The target is an AlpA family phage regulatory protein from Burkholderiales, possibly a single domain of it.

Target sequence: MSEPVIPSGAQCLPPAKARAKFGKGNTWLWDKVKNDPDFPKPVYLGPKSPVFIEQHLDAYIAKCALRSAEAV

Starting antibody Fv, numbered sequentially along each chain: VH: EVKLVESGGGLVKPGGSLKLSCTASGIIHEFGVESWVRQIPEKRLEWVASILYNGNKNYPDSVKGRFTISRDNVRNILYLQMSSLRSEDTALYYCARFDGDDYWGQGTLVTVSS VL: DIVMTQAAFSNPVTLGTSASISCRSTKSLVNSKGFTYLYWYLQKPGQSPQLLIYQGSNRASGVPDRFSSSGSGTDFTLRISRVEAEDVGVYYCAQDKNFTETFGGGTKLEIK

The two are predicted to dock like this:
């Protein structure tokens, strides 16, 4: 059984905390995972433990900020 | 809205086999964790299988080698293939899905008796 | 394997007051990154289980804020403020550390 690779210092956020970074609900979260190729996929820590690596969410936010600046 | 309905339960003799199905409607993404959980009435719940979107499967030692979880991704049907059944496998079998929201079926009864 | 232990019955409570349900695990449910593998379920009479709290202290969708979970390591408490008649049922704690899930024996909430 392979273990998930988690970066040193990474914070693992439950779905509730992951979507809270965006002020959005659970449906919005999973729509982003499915339909936005830049949005991070979940990591599974157990049979009921889908989580998001906070550093990956932060990178997504930074990428969105760069796109907004470039579109000017 | 996600809805889960189990079927395929019934009476089986020890050593027999049975395949349970869980039909899902309203699923809009594949990343939820899907599982089977069983319960003898008024007793504790017991997890018996889970499957991830990438096909990874997990089982407790009590059923490992006897039970197999699988999924038809086109039809959104979750299966539990049970073999070498024992009397202690008698239970109500629930299918469940979790993605931050929680969904359960109403259960299908499996009775293993001589 | 991690064993989850609960008392079979809570102390009876009066409607509108608070109840607490305790759960103990044989090993820590917190990993090196601070993630907590703790879950709480309610099973109302004649119904399927329903999730109340997941992954430590996060309320599932639609669960009122009068439900909360506290504790860490091996000792956890579900608190229910302003108990209502619909809260009657059996409360299970569960854990999913190490890719296996185990449930406590359940605690029946009794109302006076």
């Amino acid at each position: 059984m392979s273990e998930p690779v988690i970066p040193s210092g990474a914070q693992c956020l439950p779905p509730a905390k992951a979507r809270a970074k965006f002020g959005k609900g659970n449906t919005w979260l999973w729509d982003k995972v499915k339909n936005d190729p830049d949005f991070p996929k979940p990591v599974y820590l157990g049979p009921k433990s889908p989580v998001f690596i906070e550093q990956h969410l932060d990178a997504y936010i930074a990428k969105c900020a760069l796109r907004s600046a470039e579109a000017v | 809205e996600v809805k889960l309905v189990e079927s395929g339960g019934g009476l089986v003799k020890p050593g027999g086999s049975l395949k349970l199905s869980c039909t899902a409607s309203g699923i809009i993404h594949e990343f939820g964790v899907e599982s089977w959980v069983r319960q003898i009435p008024e007793k504790r719940l017991e997890w018996v299988a889970s499957i991830l979107y990438n096909g990874n499967k997990n089982y407790p030692d009590s059923v490992k080698g006897r039970f197999t979880i699988s999924r038809d991704n086109v039809r959104n049907i979750l299966y539990l293939q049970m073999s070498s059944l024992r009397s202690e496998d008698t239970a109500l079998y629930y299918c469940a899905r979790f993605d931050g929201d929680d969904y359960w079926g109403q259960g299908t009864l499996v009775t293993v008796s001589s | 394997d991690i064993v989850m232990t609960q008392a079979a019955f809570s102390n009876p409570v009066t409607l509108g007051t608070s109840a607490s349900i305790s759960c103990r695990s044989t090993k820590s449910l917190v990993n090196s990154k601070g993630f907590t593998y703790l879950y709480w379920y309610l099973q109302k009479p004649g119904q399927s289980p329903q999730l109340l709290i997941y992954q430590g202290s996060n309320r599932a969708s639609g669960v009122p804020d009068r439900f909360s979970s506290s504790g860490s390591g091996t000792d956890f408490t579900l608190r229910i403020s302003r108990v209502e008649a619909e809260d009657v049922g059996v409360y299970y704690c569960a854990q999913d550390k190490n890719f296996t899930e185990t449930f406590g024996g359940g605690t029946k909430l009794e109302i006076k």

All structures and outcomes here are computed by a structural model and have not been verified by measurement.

## Design 1: heavy 99

Heavy p.Asp99Gln underperforms the starting design in silico. In CDR-H3, Asp99 hydrogen-bonds to target Asn26, makes backbone hydrogen bonds with Asn26 and Trp30, and lies against Trp30. Glutamine is longer and uncharged, and may suit this arrangement less well, but the model cannot place the complex reliably enough to tell. The starting design remains the incumbent.

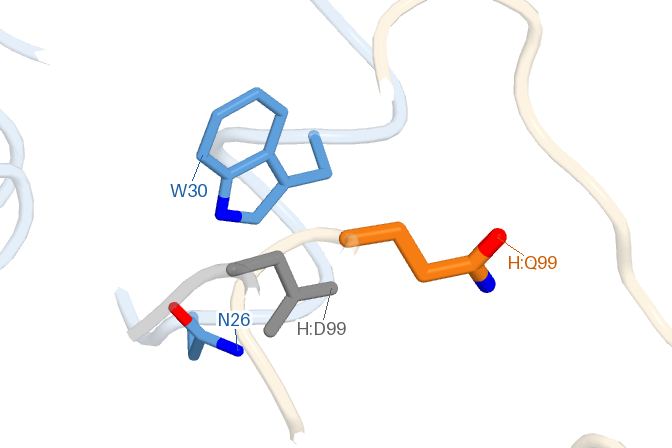
Heavy p.Asp99Gln beside target Asn26 and Trp30, with the old side chain in gray, the new one in orange and target residues in blue. The close-ups each come from a single predicted structure, whose polar contacts are dashed; some don't hold up in repeat predictions, and the text doesn't count them.

## Design 2: heavy 35 and light 54

With heavy p.Ser35Arg / light p.Tyr54Val, computed binding goes down sharply. Heavy Ser35 only grazes target Lys48, while light Tyr54, a framework residue, rests on target Pro15 and hydrogen-bonds to the Ala16 backbone. Arginine could bring unwelcome bulk and positive charge near the lysine, and valine lacks tyrosine's reach and hydroxyl. No trustworthy pose emerges to test either idea, and both changes are dropped.

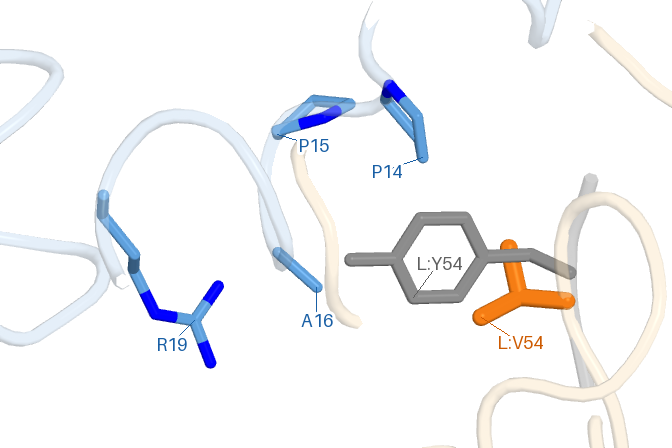
Light p.Tyr54Val with target Pro14, Pro15, Ala16 and Arg19.

## Design 3: light 35

Light p.Phe35Thr is predicted to improve binding. In CDR-L1, Phe35 covers target Leu45, Ser49 and Val51, whereas threonine touches only Leu45. Light Gln55 also loses its hydrogen bond to the target Lys48 backbone. These losses do not explain the gain, though a smaller side chain may let the loop settle more comfortably. This design becomes the incumbent.

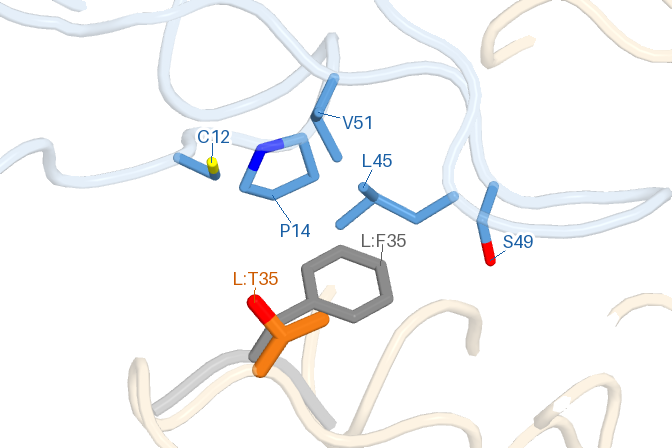
Light p.Phe35Thr with target Cys12, Pro14, Leu45, Ser49 and Val51.

## Design 4: light 55 and 98

Light p.Gln55Tyr / p.Asn98Ile is far inferior by the score. In CDR-L2, Gln55 meets target Pro14 and hydrogen-bonds to the Pro50 backbone. Tyrosine keeps Pro14, spreads onto Ser49 and Val51, and bonds to the Ser49 backbone instead. Nearby, light Tyr54 loses its bond to target Ala16 and light Asn58 leaves Pro14, suggesting that the ring displaces its neighbours. In CDR-L3, Ile98 merely brushes target Pro47, where asparagine had no stable contact. The effects cannot be separated, and neither change is kept.

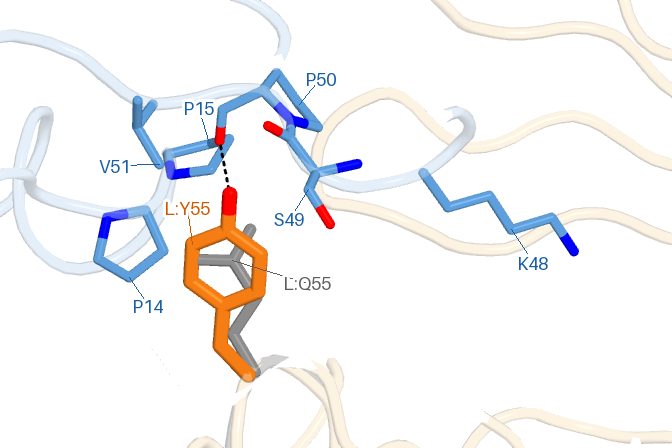
Light p.Gln55Tyr with target Pro14, Pro15, Lys48, Ser49, Pro50 and Val51.

## Design 5: heavy 99

The modelled interface deteriorates markedly with heavy p.Asp99Trp. Tryptophan retains the packing and backbone hydrogen bond with target Trp30, but gives up aspartate's bonds to Asn26. Heavy Asp101 also stops packing against Asn26, while light Phe99 picks up target Pro47. A large ring seems a poor substitute for a short polar group beside the asparagine's amide. The incumbent stands.

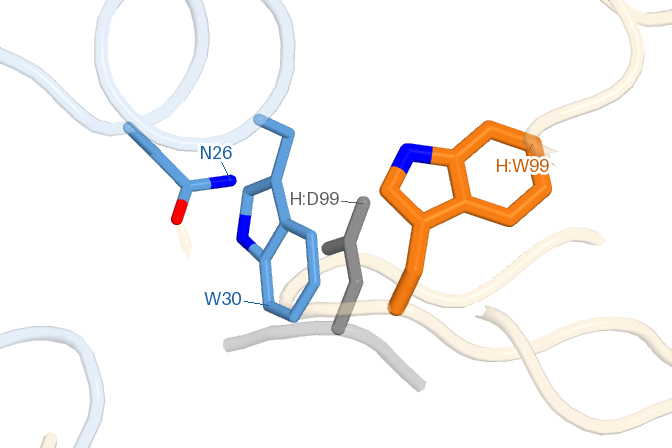
Heavy p.Asp99Trp with target Asn26 and Trp30.

## Design 6: light 39 and 96

Light p.Tyr39Asn / p.Asp96Tyr is predicted to impair binding. Tyr39 in CDR-L1 and Asp96 in CDR-L3 both hydrogen-bond to the target's Lys48 backbone and Ser49, and Asp96 lies along Gly46 to Lys48. Asn39 makes no lasting contact, and Tyr96 only skims Pro47. Light Tyr41 and Gln55 also lose their bonds to target Lys48 and Pro50, respectively. The polar network around this target turn apparently depends on both reach and fit. Both changes are discarded.

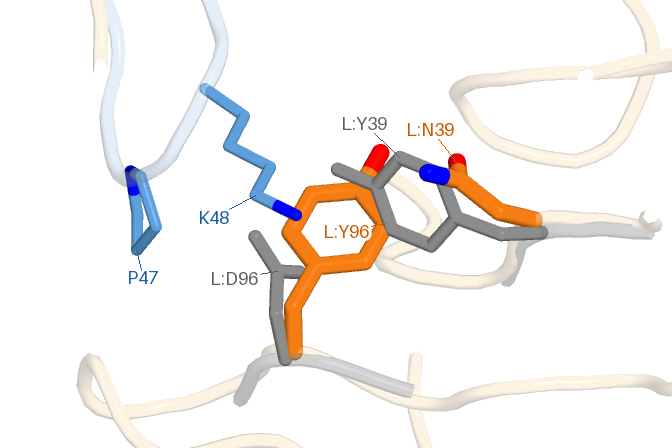
Light p.Tyr39Asn / p.Asp96Tyr with target Pro47 and Lys48, the old binder overlaid on the new pose.

## Design 7: heavy 99 and light 100

Computed binding goes down with heavy p.Asp99Tyr / light p.Thr100Met. Tyr99 lies against target Trp30 and bonds to its backbone but, like tryptophan, abandons Asn26. Heavy His29 and Phe31 leave Trp30, and heavy Glu30 loses its salt bridge to target Lys34. Light Met100 gives up threonine's faint touch on target Pro47, although light Phe99 and Glu101 now reach that proline and light Tyr39 gains a bond to the target Ser49 backbone. The losses around the target helix plausibly outweigh these gains, and the incumbent stays.

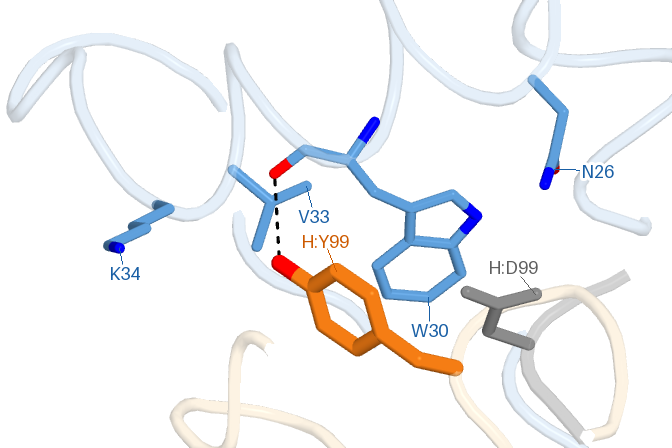
Heavy p.Asp99Tyr with target Asn26, Trp30, Val33 and Lys34.

## Design 8: heavy 52

Heavy p.Leu52Ile outperforms the incumbent in silico. Both side chains pack from CDR-H2 against target Tyr44, so the differences lie elsewhere: heavy Ser50 and light Glu101 gain contact with target Pro47, while light Phe99 leaves Gly46. Isoleucine branches closer to the backbone, which may seat the neighbouring target turn better while preserving a nonpolar surface for the tyrosine. The change joins light Thr35 in the new incumbent.

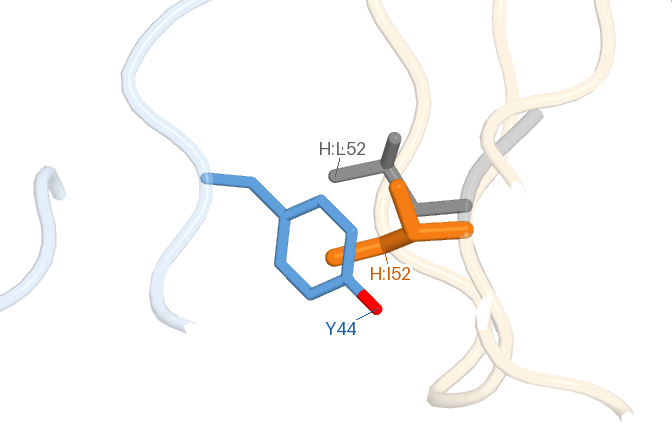
Heavy p.Leu52Ile with target Tyr44.

## Design 9: heavy 98 and light 37

Heavy p.Phe98Ile / light p.Tyr37Thr is inferior by the score. Phe98 in CDR-H3 spans target Lys48 and Pro50, but isoleucine reaches only Lys48. In CDR-L1, Thr37 loses tyrosine's contact with target Leu45. The binder shifts, gaining contacts that include a salt bridge from heavy Asp101 to target Arg19, while heavy Phe31, Val33 and Trp47 lose target Lys41, Tyr44 and Pro47, respectively. Either ring, or both, may be needed to hold the original orientation. Neither change is retained.

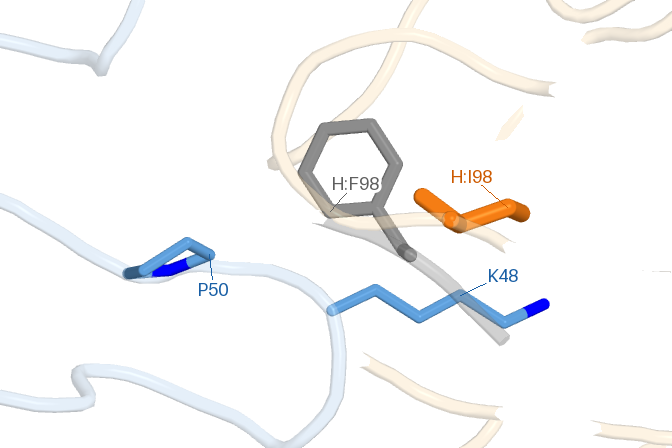
Heavy p.Phe98Ile with target Lys48 and Pro50.

## Design 10: heavy 33

Heavy p.Val33Ala is predicted to impair binding severely. Valine in CDR-H1 packs against target Tyr44 and Pro47, whereas alanine loses both and meets Lys48 instead. The heavy Glu30 salt bridge to target Lys34 disappears, and heavy Phe31 and Phe98 lose target Lys41 and Lys48, respectively. Valine's methyl groups probably fill a space that keeps the surrounding contacts aligned, so it stays.

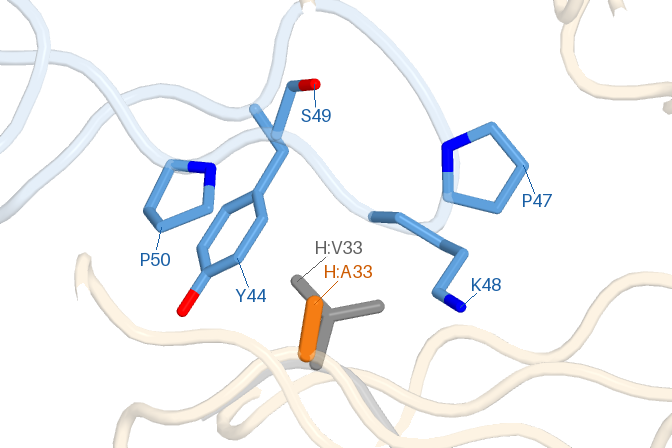
Heavy p.Val33Ala with target Tyr44, Pro47, Lys48, Ser49 and Pro50.

## Design 11: heavy 28 and light 58

The modelled interface deteriorates with heavy p.Ile28Leu / light p.Asn58Asp. In CDR-H1, Ile28 lightly touches target Thr27 and Lys34, and leucine makes no persistent contact. In CDR-L2, Asn58 rests on target Pro14 and Ala16, but aspartate only grazes them and Lys17, forming no salt bridge. Backbone hydrogen bonds from heavy Asp99 to target Asn26 and from light Lys33 to target Cys12 also go, as does light Asp96's packing on Lys48. A charge may fit poorly against proline and alanine, though the heavy change could contribute too. Both are set aside.

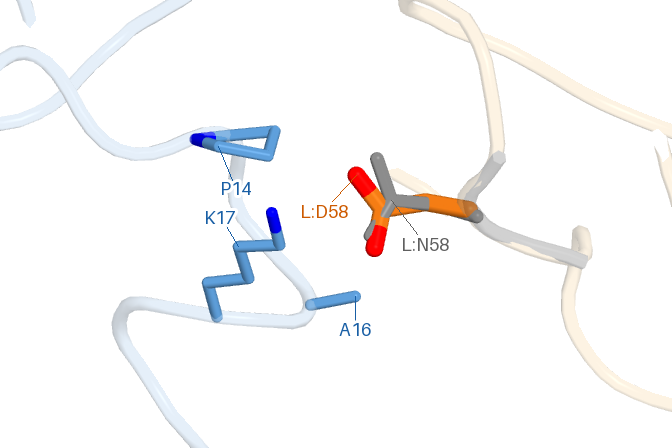
Light p.Asn58Asp with target Pro14, Ala16 and Lys17.

## Design 12: heavy 98

Heavy p.Phe98Met underperforms by a wide margin in silico. Like isoleucine, methionine keeps target Lys48 and loses Pro50. Light Phe99 and Glu101 add target contacts, but heavy Asp101 no longer packs on target Asn26 and light Lys33 loses its backbone bond with Cys12. With this change made alone, the likely lesson is that a flexible hydrophobic chain cannot replace a flat ring against the proline. Phe98 remains.

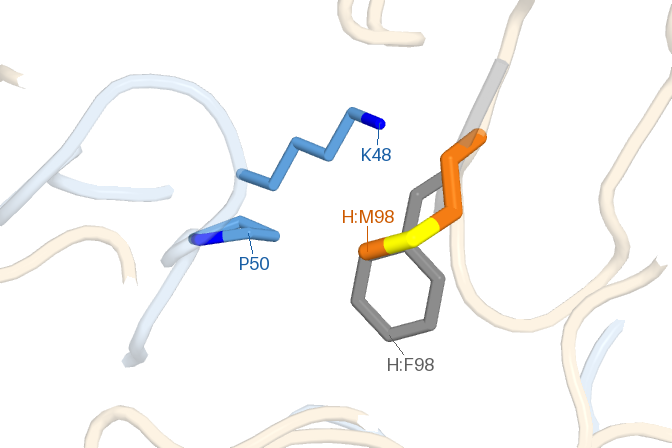
Heavy p.Phe98Met with target Lys48 and Pro50.

## Design 13: heavy 53

Computed binding goes down steeply with heavy p.Tyr53Ile. Tyr53 in CDR-H2 lies against target Tyr44, while isoleucine finds no stable partner. The heavy Glu30 salt bridge and the packing of heavy Ser50 on target Pro47 and heavy Asp101 on Asn26 are lost, although light Tyr37 and Phe99 gain contacts. This position appears to need an aromatic ring's reach, and the incumbent is unchanged.

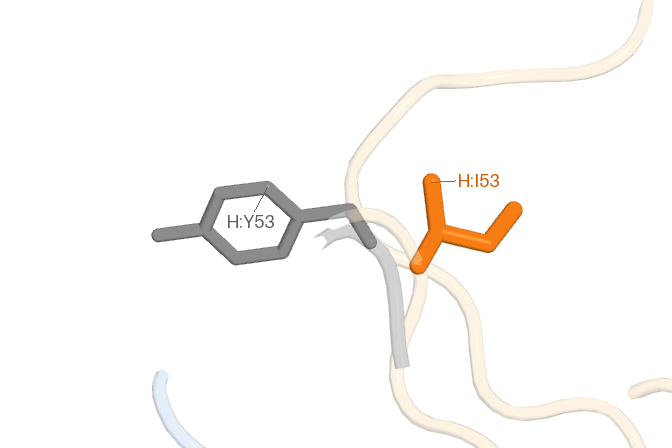
Heavy p.Tyr53Ile, with the old binder overlaid on the new pose and no target residue near enough to draw.

## Design 14: heavy 98 and light 39

Heavy p.Phe98Asp / light p.Tyr39Asp is much inferior by the score. Heavy Asp98 trades target Lys48 and Pro50 for Ser49. Light Asp39 forms a salt bridge with Lys48 but surrenders tyrosine's packing and its hydrogen bonds to the Lys48 backbone and Ser49. Other contacts rearrange, with heavy Asp99 and Asp101 no longer packing on target Trp30 and Asn26. Pairing the lysine's charge seemingly cannot repay the loss of the rings, and neither change is carried forward.

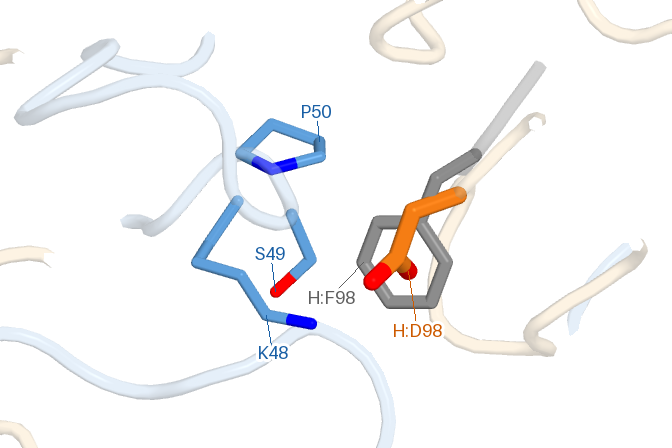
Heavy p.Phe98Asp with target Lys48, Ser49 and Pro50.

## Design 15: heavy 52 and light 37

The modelled interface improves with heavy p.Ile52Val / light p.Tyr37Phe. Valine keeps the contact with target Tyr44 and shares isoleucine's branching near the backbone. Phenylalanine holds target Leu45 and adds Ser49, perhaps because the ring sits closer without its hydroxyl. Neither change is tested alone, so the credit belongs to the pair, and both enter the incumbent.

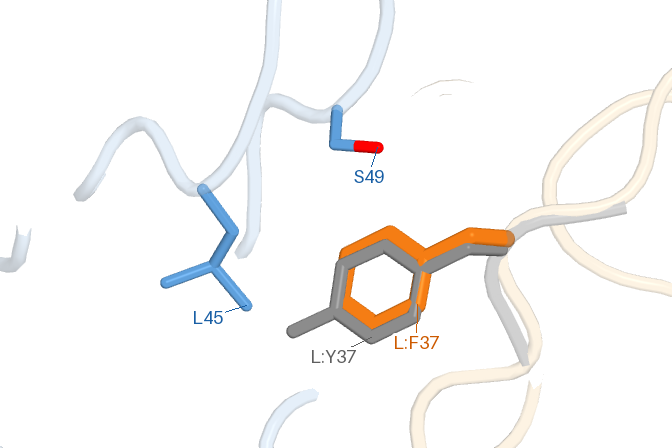
Light p.Tyr37Phe with target Leu45 and Ser49.

## Design 16: light 33

Light p.Lys33Arg leaves computed binding essentially unchanged. Lys33 in CDR-L1 touches target Ile6 and makes a backbone-to-backbone hydrogen bond with Cys12. Arginine preserves both, packs on Cys12 and bonds to the backbones of Pro7 and Ala10. The added bonds may count for little because this terminal stretch of the target is probably flexible. The incumbent keeps lysine.

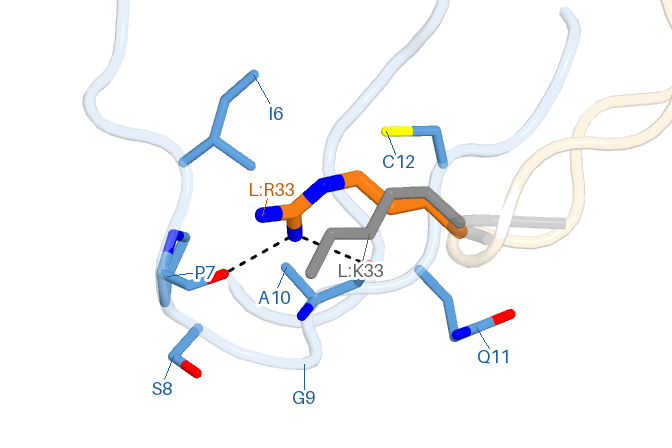
Light p.Lys33Arg with target residues Ile6 through Cys12.

## The resulting antibody

Design 15 is the best overall, carrying heavy p.Leu52Val and light p.Phe35Thr / p.Tyr37Phe. It far outperforms the starting design in silico, and its interface is predicted with confidence.

Final sequence: VH: EVKLVESGGGLVKPGGSLKLSCTASGIIHEFGVESWVRQIPEKRLEWVASIVYNGNKNYPDSVKGRFTISRDNVRNILYLQMSSLRSEDTALYYCARFDGDDYWGQGTLVTVSS VL: DIVMTQAAFSNPVTLGTSASISCRSTKSLVNSKGTTFLYWYLQKPGQSPQLLIYQGSNRASGVPDRFSSSGSGTDFTLRISRVEAEDVGVYYCAQDKNFTETFGGGTKLEIK

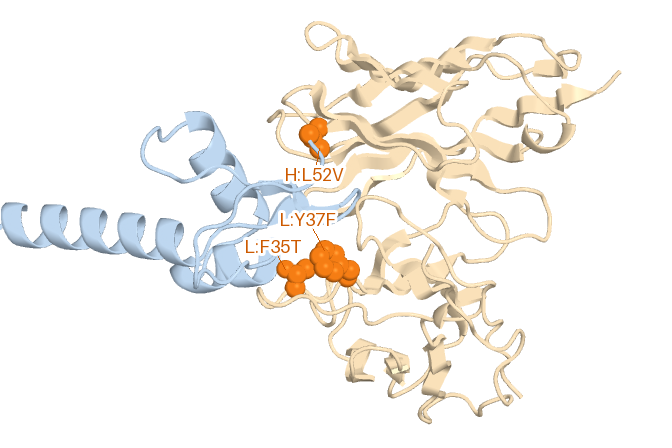
The whole final complex, with the target in pale blue, the binder in pale orange and side chains that differ from the start as orange spheres.

## What this target wants

The predictions favor a close fit around the target's Tyr44 to Pro50 segment. On the heavy chain, that means valine at 33, a compact branched residue at 52, tyrosine at 53 against target Tyr44, and phenylalanine at 98 across target Lys48 and Pro50. On the light chain, Tyr39 and Asp96 supply hydrogen bonds to target Lys48 and Ser49, and Gln55 to the Pro50 backbone. Near target Leu45, threonine is preferred to phenylalanine at light 35, with a ring retained at light 37. The evidence for light 37, 39, 55 and 96 comes only from paired changes.

At the target helix, the model favors a short, polar aspartate at heavy 99 beside Asn26 and Trp30. Heavy Phe31 packs across target Trp30, Val33 and Lys34, and heavy Glu30 pairs with Lys34, though neither position is varied. Light Tyr54 and Asn58 cover target Pro14 to Ala16, and light 33 accepts lysine or arginine.

The predictions argue against shrinking heavy 33, removing the rings at heavy 53 or 98, lengthening heavy 99, or trading established packing and hydrogen bonds for a new salt bridge. They favor modest adjustments of shape that leave these central contacts in place.